# A minibinder against a tRNA(Ile)-lysidine synthase substrate-binding domain-containing protein

The target was a small bacterial protein, or one domain of it, annotated as a tRNA(Ile)-lysidine synthase substrate-binding domain-containing protein. The site was largely helical, with Gly36 to Val47 on one side, Arg59 to Arg71 on the other, and a loop at Gln33 to Thr35.

Target sequence: MSATQVIEEIKHLSPAEQAEVIRFAFQLARKRQLTGEELGELANQMVEAKDPVVASQLREEIVRGFYGAARAN

The starting 73-residue binder: MSRREEIEEFFDELLEVVERFIEENIPPSRRPELKRRARTIINVIKEDYLQGGPGMSLEEIAERILRLFREFA

Predicted complex (target, then binder):
């Protein structure tokens, strides 16, 4: 089944079911490994950050994005 | 040589490989930026690994990092 076919099926779901699909898609996006361009952008932001708390948060995002779902507690 | 020193040496060597790849495959105008990204990302992952990072092996980490930078060529 293609992505186009999936999108067409989603259009026919109830509004409540569409909300469930949107929540799932958001969760999926949070678990993916980031691309080299995305990780590089985070690295640039981390180096440029003036606030150490912001830099620390960006460092954590780099780690999370590098490992994706493989990062375990 | 201690395990910590072995891990640090592994990441130092990985950075050298990535920097050589950049010198050999990336247009000169982009090299400084990509070398800064490489140094930053590798250092973040090294420090996370030394603090008991996820169960990804050093070899898997190196392969992932090399793949990130090959996509810029």
């Amino acid at each position: 089944m293609s992505a186009t076919q999936v999108i067409e099926e989603i259009k026919h779901l109830s509004p409540a079911e569409q909300a469930e699909v949107i929540r799932f898609a958001f969760q999926l996006a949070r678990k993916r490994q980031l691309t080299g361009e995305e990780l590089g952008e985070l690295a640039n932001q981390m180096v440029e950050a003036k606030d150490p708390v912001v830099a620390s948060q960006l460092r954590e995002e780099i780690v999370r994005g590098f490992y994706g779902a493989a990062r375990a507690n | 040589m201690s395990r910590r020193e072995e891990i640090e040496e592994f990441f130092d060597e990985l950075l050298e490989v990535v920097e050589r790849f950049i010198e050999e495959n990336i247009p000169p105008s982009r090299r400084p930026e990509l070398k800064r990204r490489a140094r930053t990302i590798i250092n973040v992952i090294k420090e996370d690994y030394l603090q008991g990072g996820p169960g990804m092996s050093l070899e898997e980490i190196a392969e992932r990092i090399l793949r990130l930078f090959r996509e810029f060529a």

The binder met this surface with its second and third helices and the loop between them. All structures and outcomes here came from computation, and none was confirmed by experiment. Each variant was made from the current lead and compared with it, and every mutation was in the binder.

## The second and third helices

The first variant changed asparagine 43 to glutamine, isoleucine 45 to tryptophan and arginine 64 to tyrosine. Asn43 had no stable contact, Ile45 lay against target Val63 and Phe66, and Arg64 touched target Gln33 and Phe66 while hydrogen-bonding to the Leu34 backbone. Predicted engagement of the target waned sharply. No reliable pose emerged, so I could only suspect that the aromatic rings crowded the interface or that the arginine's bonding was missed.

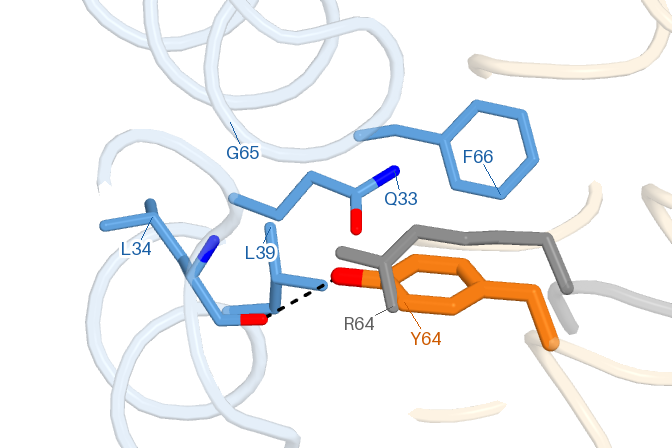
Arginine 64 to tyrosine near target Gln33, Leu34 and Phe66, with the old side chain gray, the new one orange and target residues blue. Throughout, dashed lines are the polar contacts of just the one model drawn; a bond that most other predictions lack is treated as absent in the text.

Next came aspartate 48 to histidine, isoleucine 65 to valine and glutamate 71 to glutamine. Asp48 touched target Val63 and formed a salt bridge with target Arg71, Ile65 rested on target Phe66, and Glu71 grazed target Gly36. Modelled binding dropped. The hydrophobic contacts survived, Gln71 bonded to the Gly36 backbone, and binder Arg37 paired with target Glu41. His48 lost the salt bridge, a plausible cost, though not an isolated one.

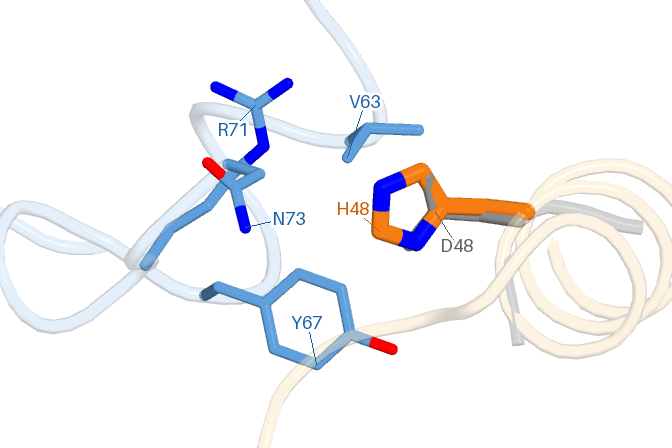
Aspartate 48 to histidine near target Val63, Tyr67 and Arg71.

Arginine 67 to serine altered a residue that only brushed target Gln33. Against the current lead, this variant won on predicted affinity and was carried forward. Ser67 made no lasting contact, but binder Arg64 gained a hydrogen bond to the target's Gly65 backbone. Removing a long, positively charged neighbour may have let Arg64 settle.

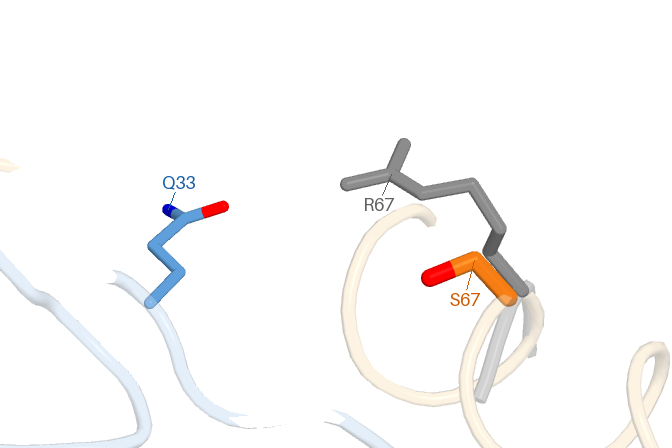
Arginine 67 to serine near target Gln33.

Isoleucine 41 to valine, isoleucine 45 to asparagine and glutamate 71 to arginine were made together. In the current lead, Ile41 touched target Leu39, Ile45 touched target Phe66 and Tyr67, and Glu71 bonded to the target's Gly36 backbone. The predicted effect was much weaker binding, and the complex could not be placed with confidence. Putting a polar amide against aromatic rings was one suspect, but the shorter valine and the reversed charge could also have contributed.

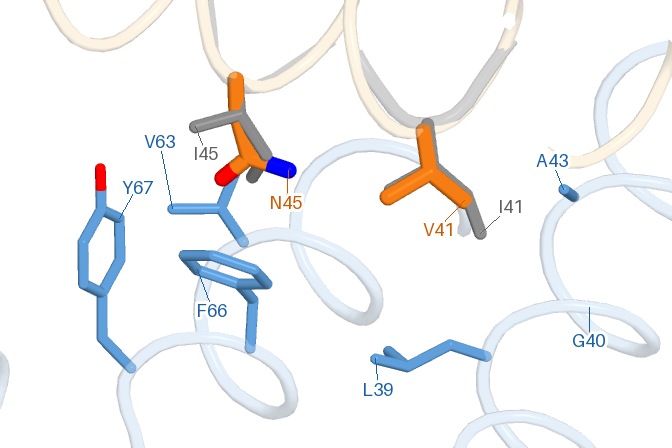
Isoleucine 45 to asparagine and isoleucine 41 to valine, laid onto the earlier design's pose near target Leu39, Phe66 and Tyr67.

Another variant combined glutamate 33 to arginine, arginine 37 to tyrosine and valine 44 to alanine. Glu33 skimmed target Asn44, Arg37 paired with target Glu37 and lay over Gly40, and Val44 nestled among target Met46, Arg59 and Ile62. Computed engagement waned. Arg33 stayed marginal, Tyr37 kept Gly40 without the salt bridge, and binder Arg64 lost its bond to Gly65. Ala44 hardly reached the target, suggesting that a methyl group was too small there.

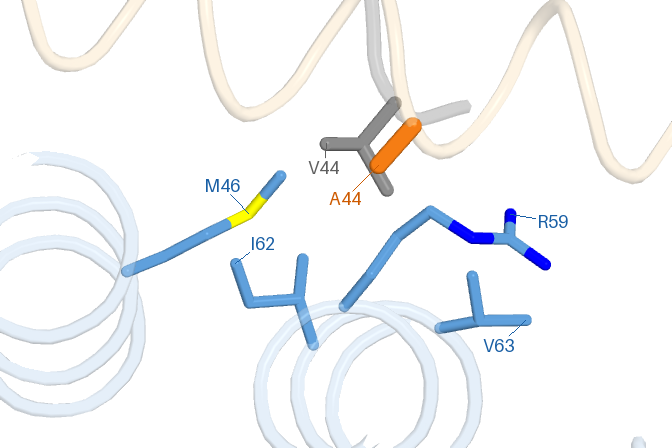
Valine 44 to alanine among target Met46, Arg59, Ile62 and Val63.

## The loop and the flanks of the second helix

Glycine 55 to valine added a side chain where the loop just reached target Ala70. Binding held steady in the model, and the mutation was not kept. Val55 leaned on target Tyr67 and Ala70, but binder Pro54 came off Tyr67, so one contact seemed to replace another.

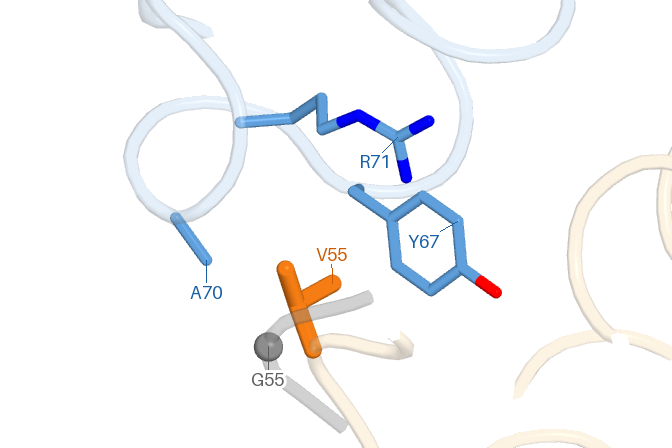
Glycine 55 to valine near target Tyr67, Ala70 and Arg71.

Threonine 40 to valine swapped a hydroxyl for a methyl beside target Ala43. The variant tied with the current lead on predicted affinity and was set aside. Val40 also reached target Val47, and binder Glu33 bonded to target Asn44, without evident benefit.

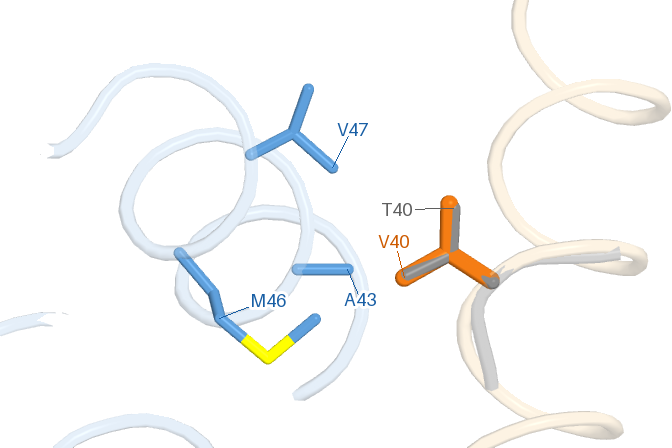
Threonine 40 to valine near target Ala43, Met46 and Val47.

Glutamate 47 to methionine removed a charge in glancing contact with target Arg59. Binding was expected to be neither stronger nor weaker, so the lead stood. Met47 found no regular partner, suggesting that the glutamate had contributed little.

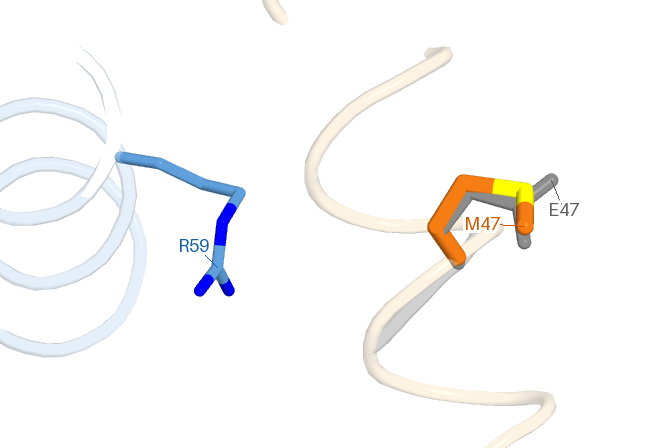
Glutamate 47 to methionine near target Arg59.

## Around target Phe66 and Gly36

Arginine 37 to lysine came with isoleucine 45 to methionine and leucine 68 to isoleucine. Arg37 contacted target Glu37 and Gly40, Ile45 met target Phe66 and Tyr67, and Leu68 sat against target Gly36, Leu39 and Phe66. Predicted engagement weakened. Met45 and Ile68 retained their partners, but Lys37 lost the salt bridge and binder Ile61 left target Tyr67. Either loss, or a subtly poorer fit, could have been responsible.

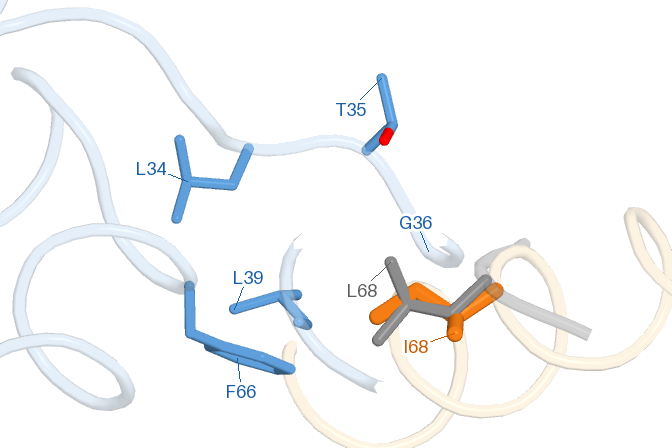
Leucine 68 to isoleucine near target Gly36, Leu39 and Phe66.

Arginine 64 to glutamine shortened a side chain that touched target Gln33 and Phe66 and bonded to the backbone of Leu34, Gly65 and Phe66. Modelled binding fell. Gln64 kept only the packing against Phe66. This single mutation pointed to the value of arginine's long reach and its guanidinium group, which can donate hydrogen bonds to several carbonyls at once.

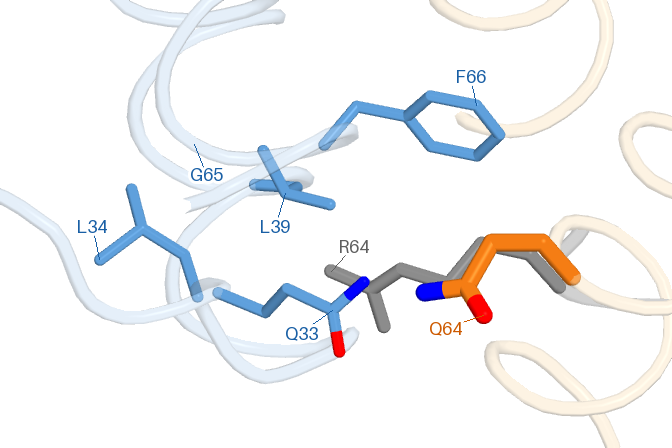
Arginine 64 to glutamine near target Gln33, Leu34, Gly65 and Phe66.

The next variant changed arginine 37 to leucine, isoleucine 45 to tyrosine and aspartate 48 to tryptophan. Arg37 and Asp48 formed salt bridges with target Glu37 and Arg71, respectively, while Ile45 touched target Phe66 and Tyr67. Against the current lead, it lost heavily on predicted affinity. There was no trustworthy pose to inspect, but it had plausibly combined lost charge pairing with too much bulk.

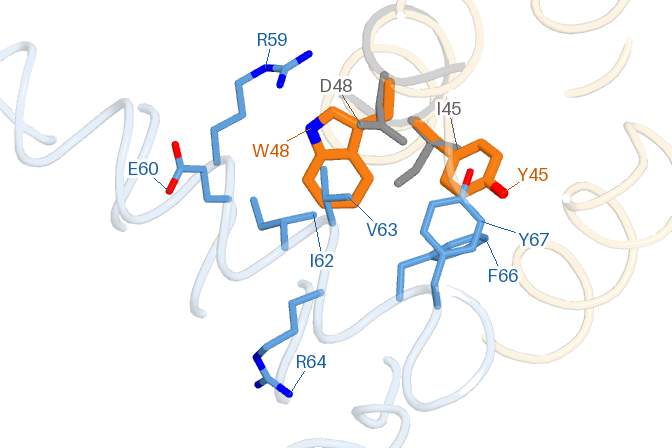
Aspartate 48 to tryptophan and isoleucine 45 to tyrosine, laid onto the earlier design's pose near target Val63, Phe66 and Tyr67.

Phenylalanine 72 to tryptophan enlarged the ring lying on target Gly36 and Glu37. The computed effect was far weaker binding. Yet Trp72 covered Gly36 and Gly40 and bonded to the Gly36 backbone, and the binder's second helix gained contacts with target Ala43, Asn44 and Val47. Only the Glu37 contact went, so the contacts did not explain so large a loss.

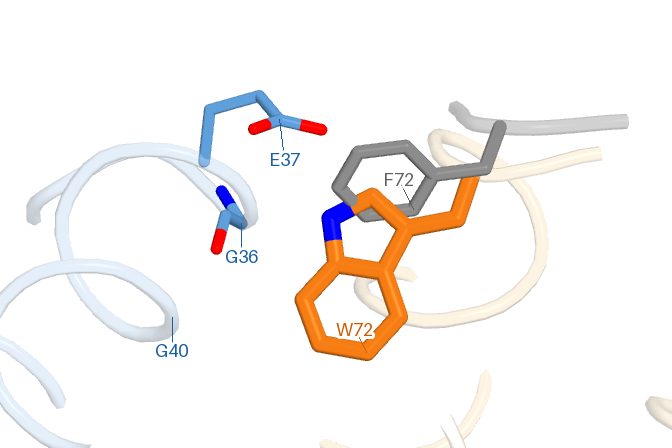
Phenylalanine 72 to tryptophan over target Gly36, Glu37 and Gly40.

Methionine 56 to isoleucine, isoleucine 61 to leucine and glutamate 71 to aspartate followed. Met56 touched target Tyr67, Ile61 touched target Phe66 and Tyr67, and Glu71 bonded to the target's Gly36 backbone. Computed engagement waned severely. Ile56 stayed on Tyr67, but Leu61 kept only Phe66 and Asp71 lost contact. Binder Arg64 also let go of target Gln33, Leu34 and Gly65, suggesting that these conservative swaps together disturbed its seating.

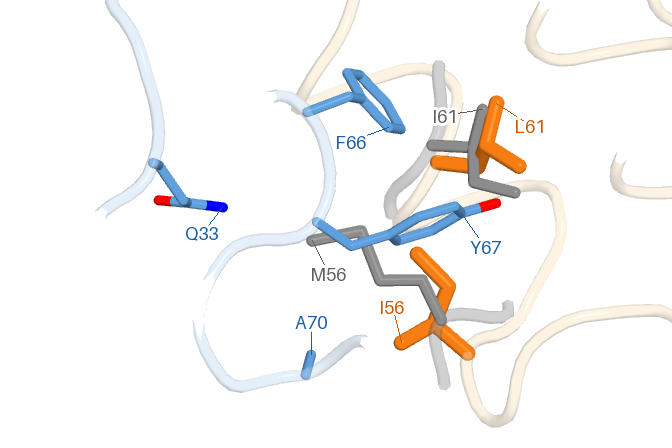
Methionine 56 to isoleucine and isoleucine 61 to leucine near target Phe66 and Tyr67.

## The rim of the site

Glutamate 47 to lysine reversed the charge at the fringe of target Arg59. Predicted binding held steady, and the lead was unchanged. Lys47, like methionine before it, made no persistent contact, consistent with a tolerant, exposed position.

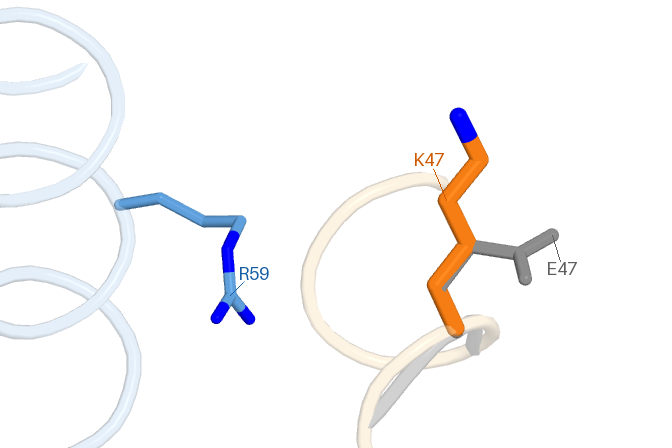
Glutamate 47 to lysine near target Arg59.

Glutamate 33 to lysine, methionine 56 to leucine and glutamate 71 to lysine altered a faint contact with target Asn44, the packing on target Tyr67 and the bond to target Gly36, respectively. The variant lost to the current lead on modelled affinity. Leu56 held Tyr67, but neither lysine engaged. Binder Arg64 again left target Gln33, Leu34 and Gly65, bonding to the Tyr67 backbone instead. That shift may have outweighed new bonds from binder Arg37 to target Gly40 and Glu41.

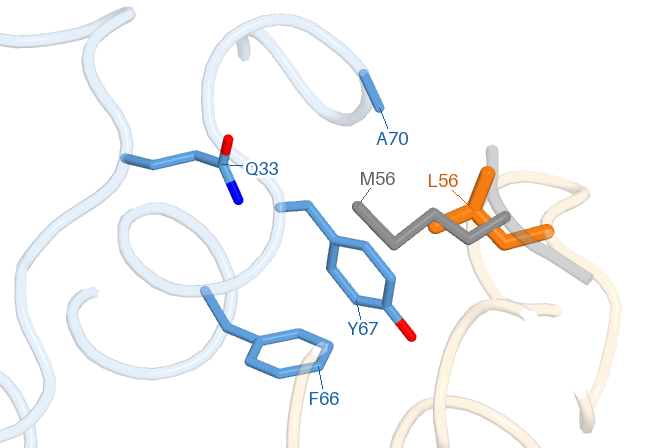
Methionine 56 to leucine near target Phe66, Tyr67 and Ala70.

Arginine 37 to lysine returned alongside glutamate 71 to alanine and phenylalanine 72 to valine. Between them, the original residues covered target Gly36, Glu37 and Gly40. Binding was expected to get weaker. Lys37 touched Gly40 without a salt bridge, and neither Ala71 nor Val72 held the target. Glycines leave a flat helical face, which these shorter side chains probably could not reach.

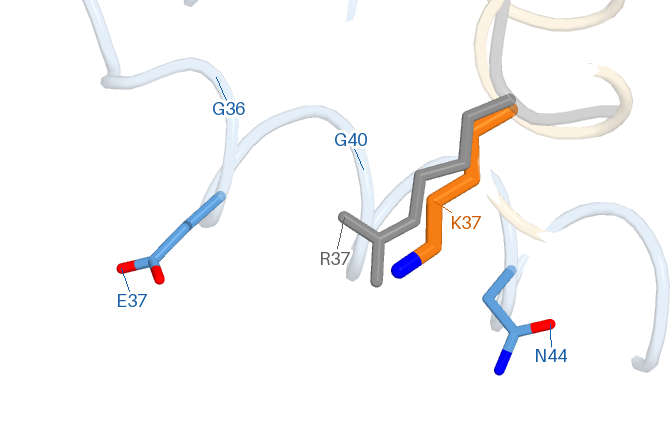
Arginine 37 to lysine near target Glu37, Gly40 and Asn44.

Arginine 37 to histidine was combined with threonine 40 to valine and proline 54 to glutamine. Arg37 contacted target Glu37 and Gly40, Thr40 touched target Ala43, and Pro54 rested on target Tyr67. Predicted engagement intensified, and this variant became the current lead. His37 gave up the salt bridge but lay on Gly40, hydrogen-bonding to its backbone and to target Asn44. Val40 stayed on Ala43, and Gln54 formed a backbone hydrogen bond with target Arg71. Since Val40 alone had been neutral, I suspected the new polar contacts, although no variant separated them.

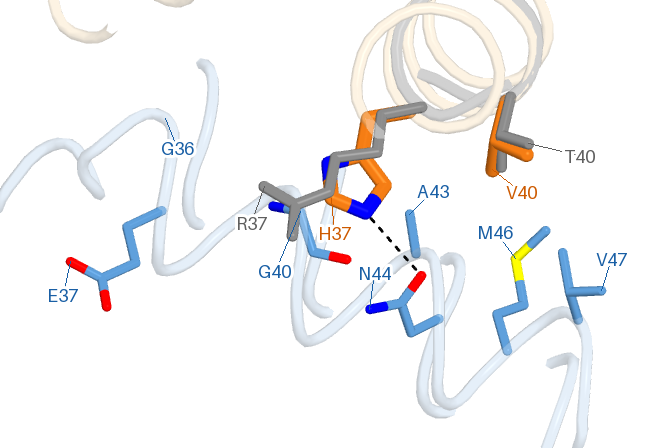
Arginine 37 to histidine and threonine 40 to valine near target Gly40, Ala43 and Asn44.

Leucine 66 to phenylalanine changed a third-helix residue with no consistent target contact. Modelled binding stayed level, and the mutation was not retained. The new ring also stayed clear of the target, which probably explained the tie.

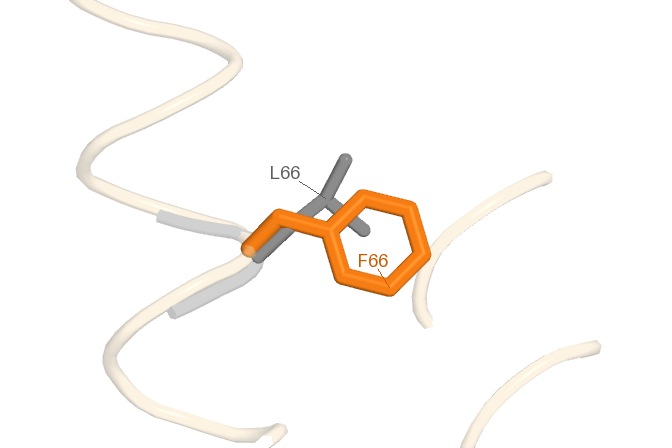
Leucine 66 to phenylalanine, with no target residue close enough to be drawn.

## What the target wanted

The best design carried arginine 37 to histidine, threonine 40 to valine, proline 54 to glutamine and arginine 67 to serine. Its interface was modelled with confidence, and it was predicted to bind far better than the starting design.

Its sequence: MSRREEIEEFFDELLEVVERFIEENIPPSRRPELKRHARVIINVIKEDYLQGGQGMSLEEIAERILSLFREFA

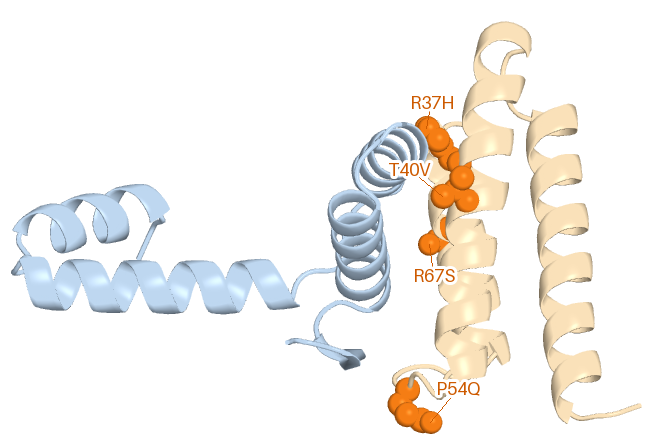
The final complex, with the target pale blue, the binder pale orange and the side chains that differ from the start as orange spheres.

The predictions favored an aliphatic core: binder Ile41 on target Leu39, Val44 among target Met46, Arg59 and Ile62, and Ile45, Ile61, Ile65 and Leu68 around target Phe66, with Met56 reaching Phe66 and Tyr67. Single mutations supported arginine over glutamine at binder position 64, serine over arginine at 67, and phenylalanine over tryptophan at 72. Combined mutations suggested, less firmly, keeping binder Asp48 opposite target Arg71 and binder Glu71 beside target Gly36, and placing histidine at 37 to bond with target Gly40 and Asn44. Binder positions 40, 47, 55 and 66 tolerated the substitutions tried.

The changes to avoid, on these predictions, were shrinking binder Val44 or Phe72, putting aromatic or polar residues at 45, and pulling Arg64 off the target's backbone, though several of these were seen only alongside other mutations.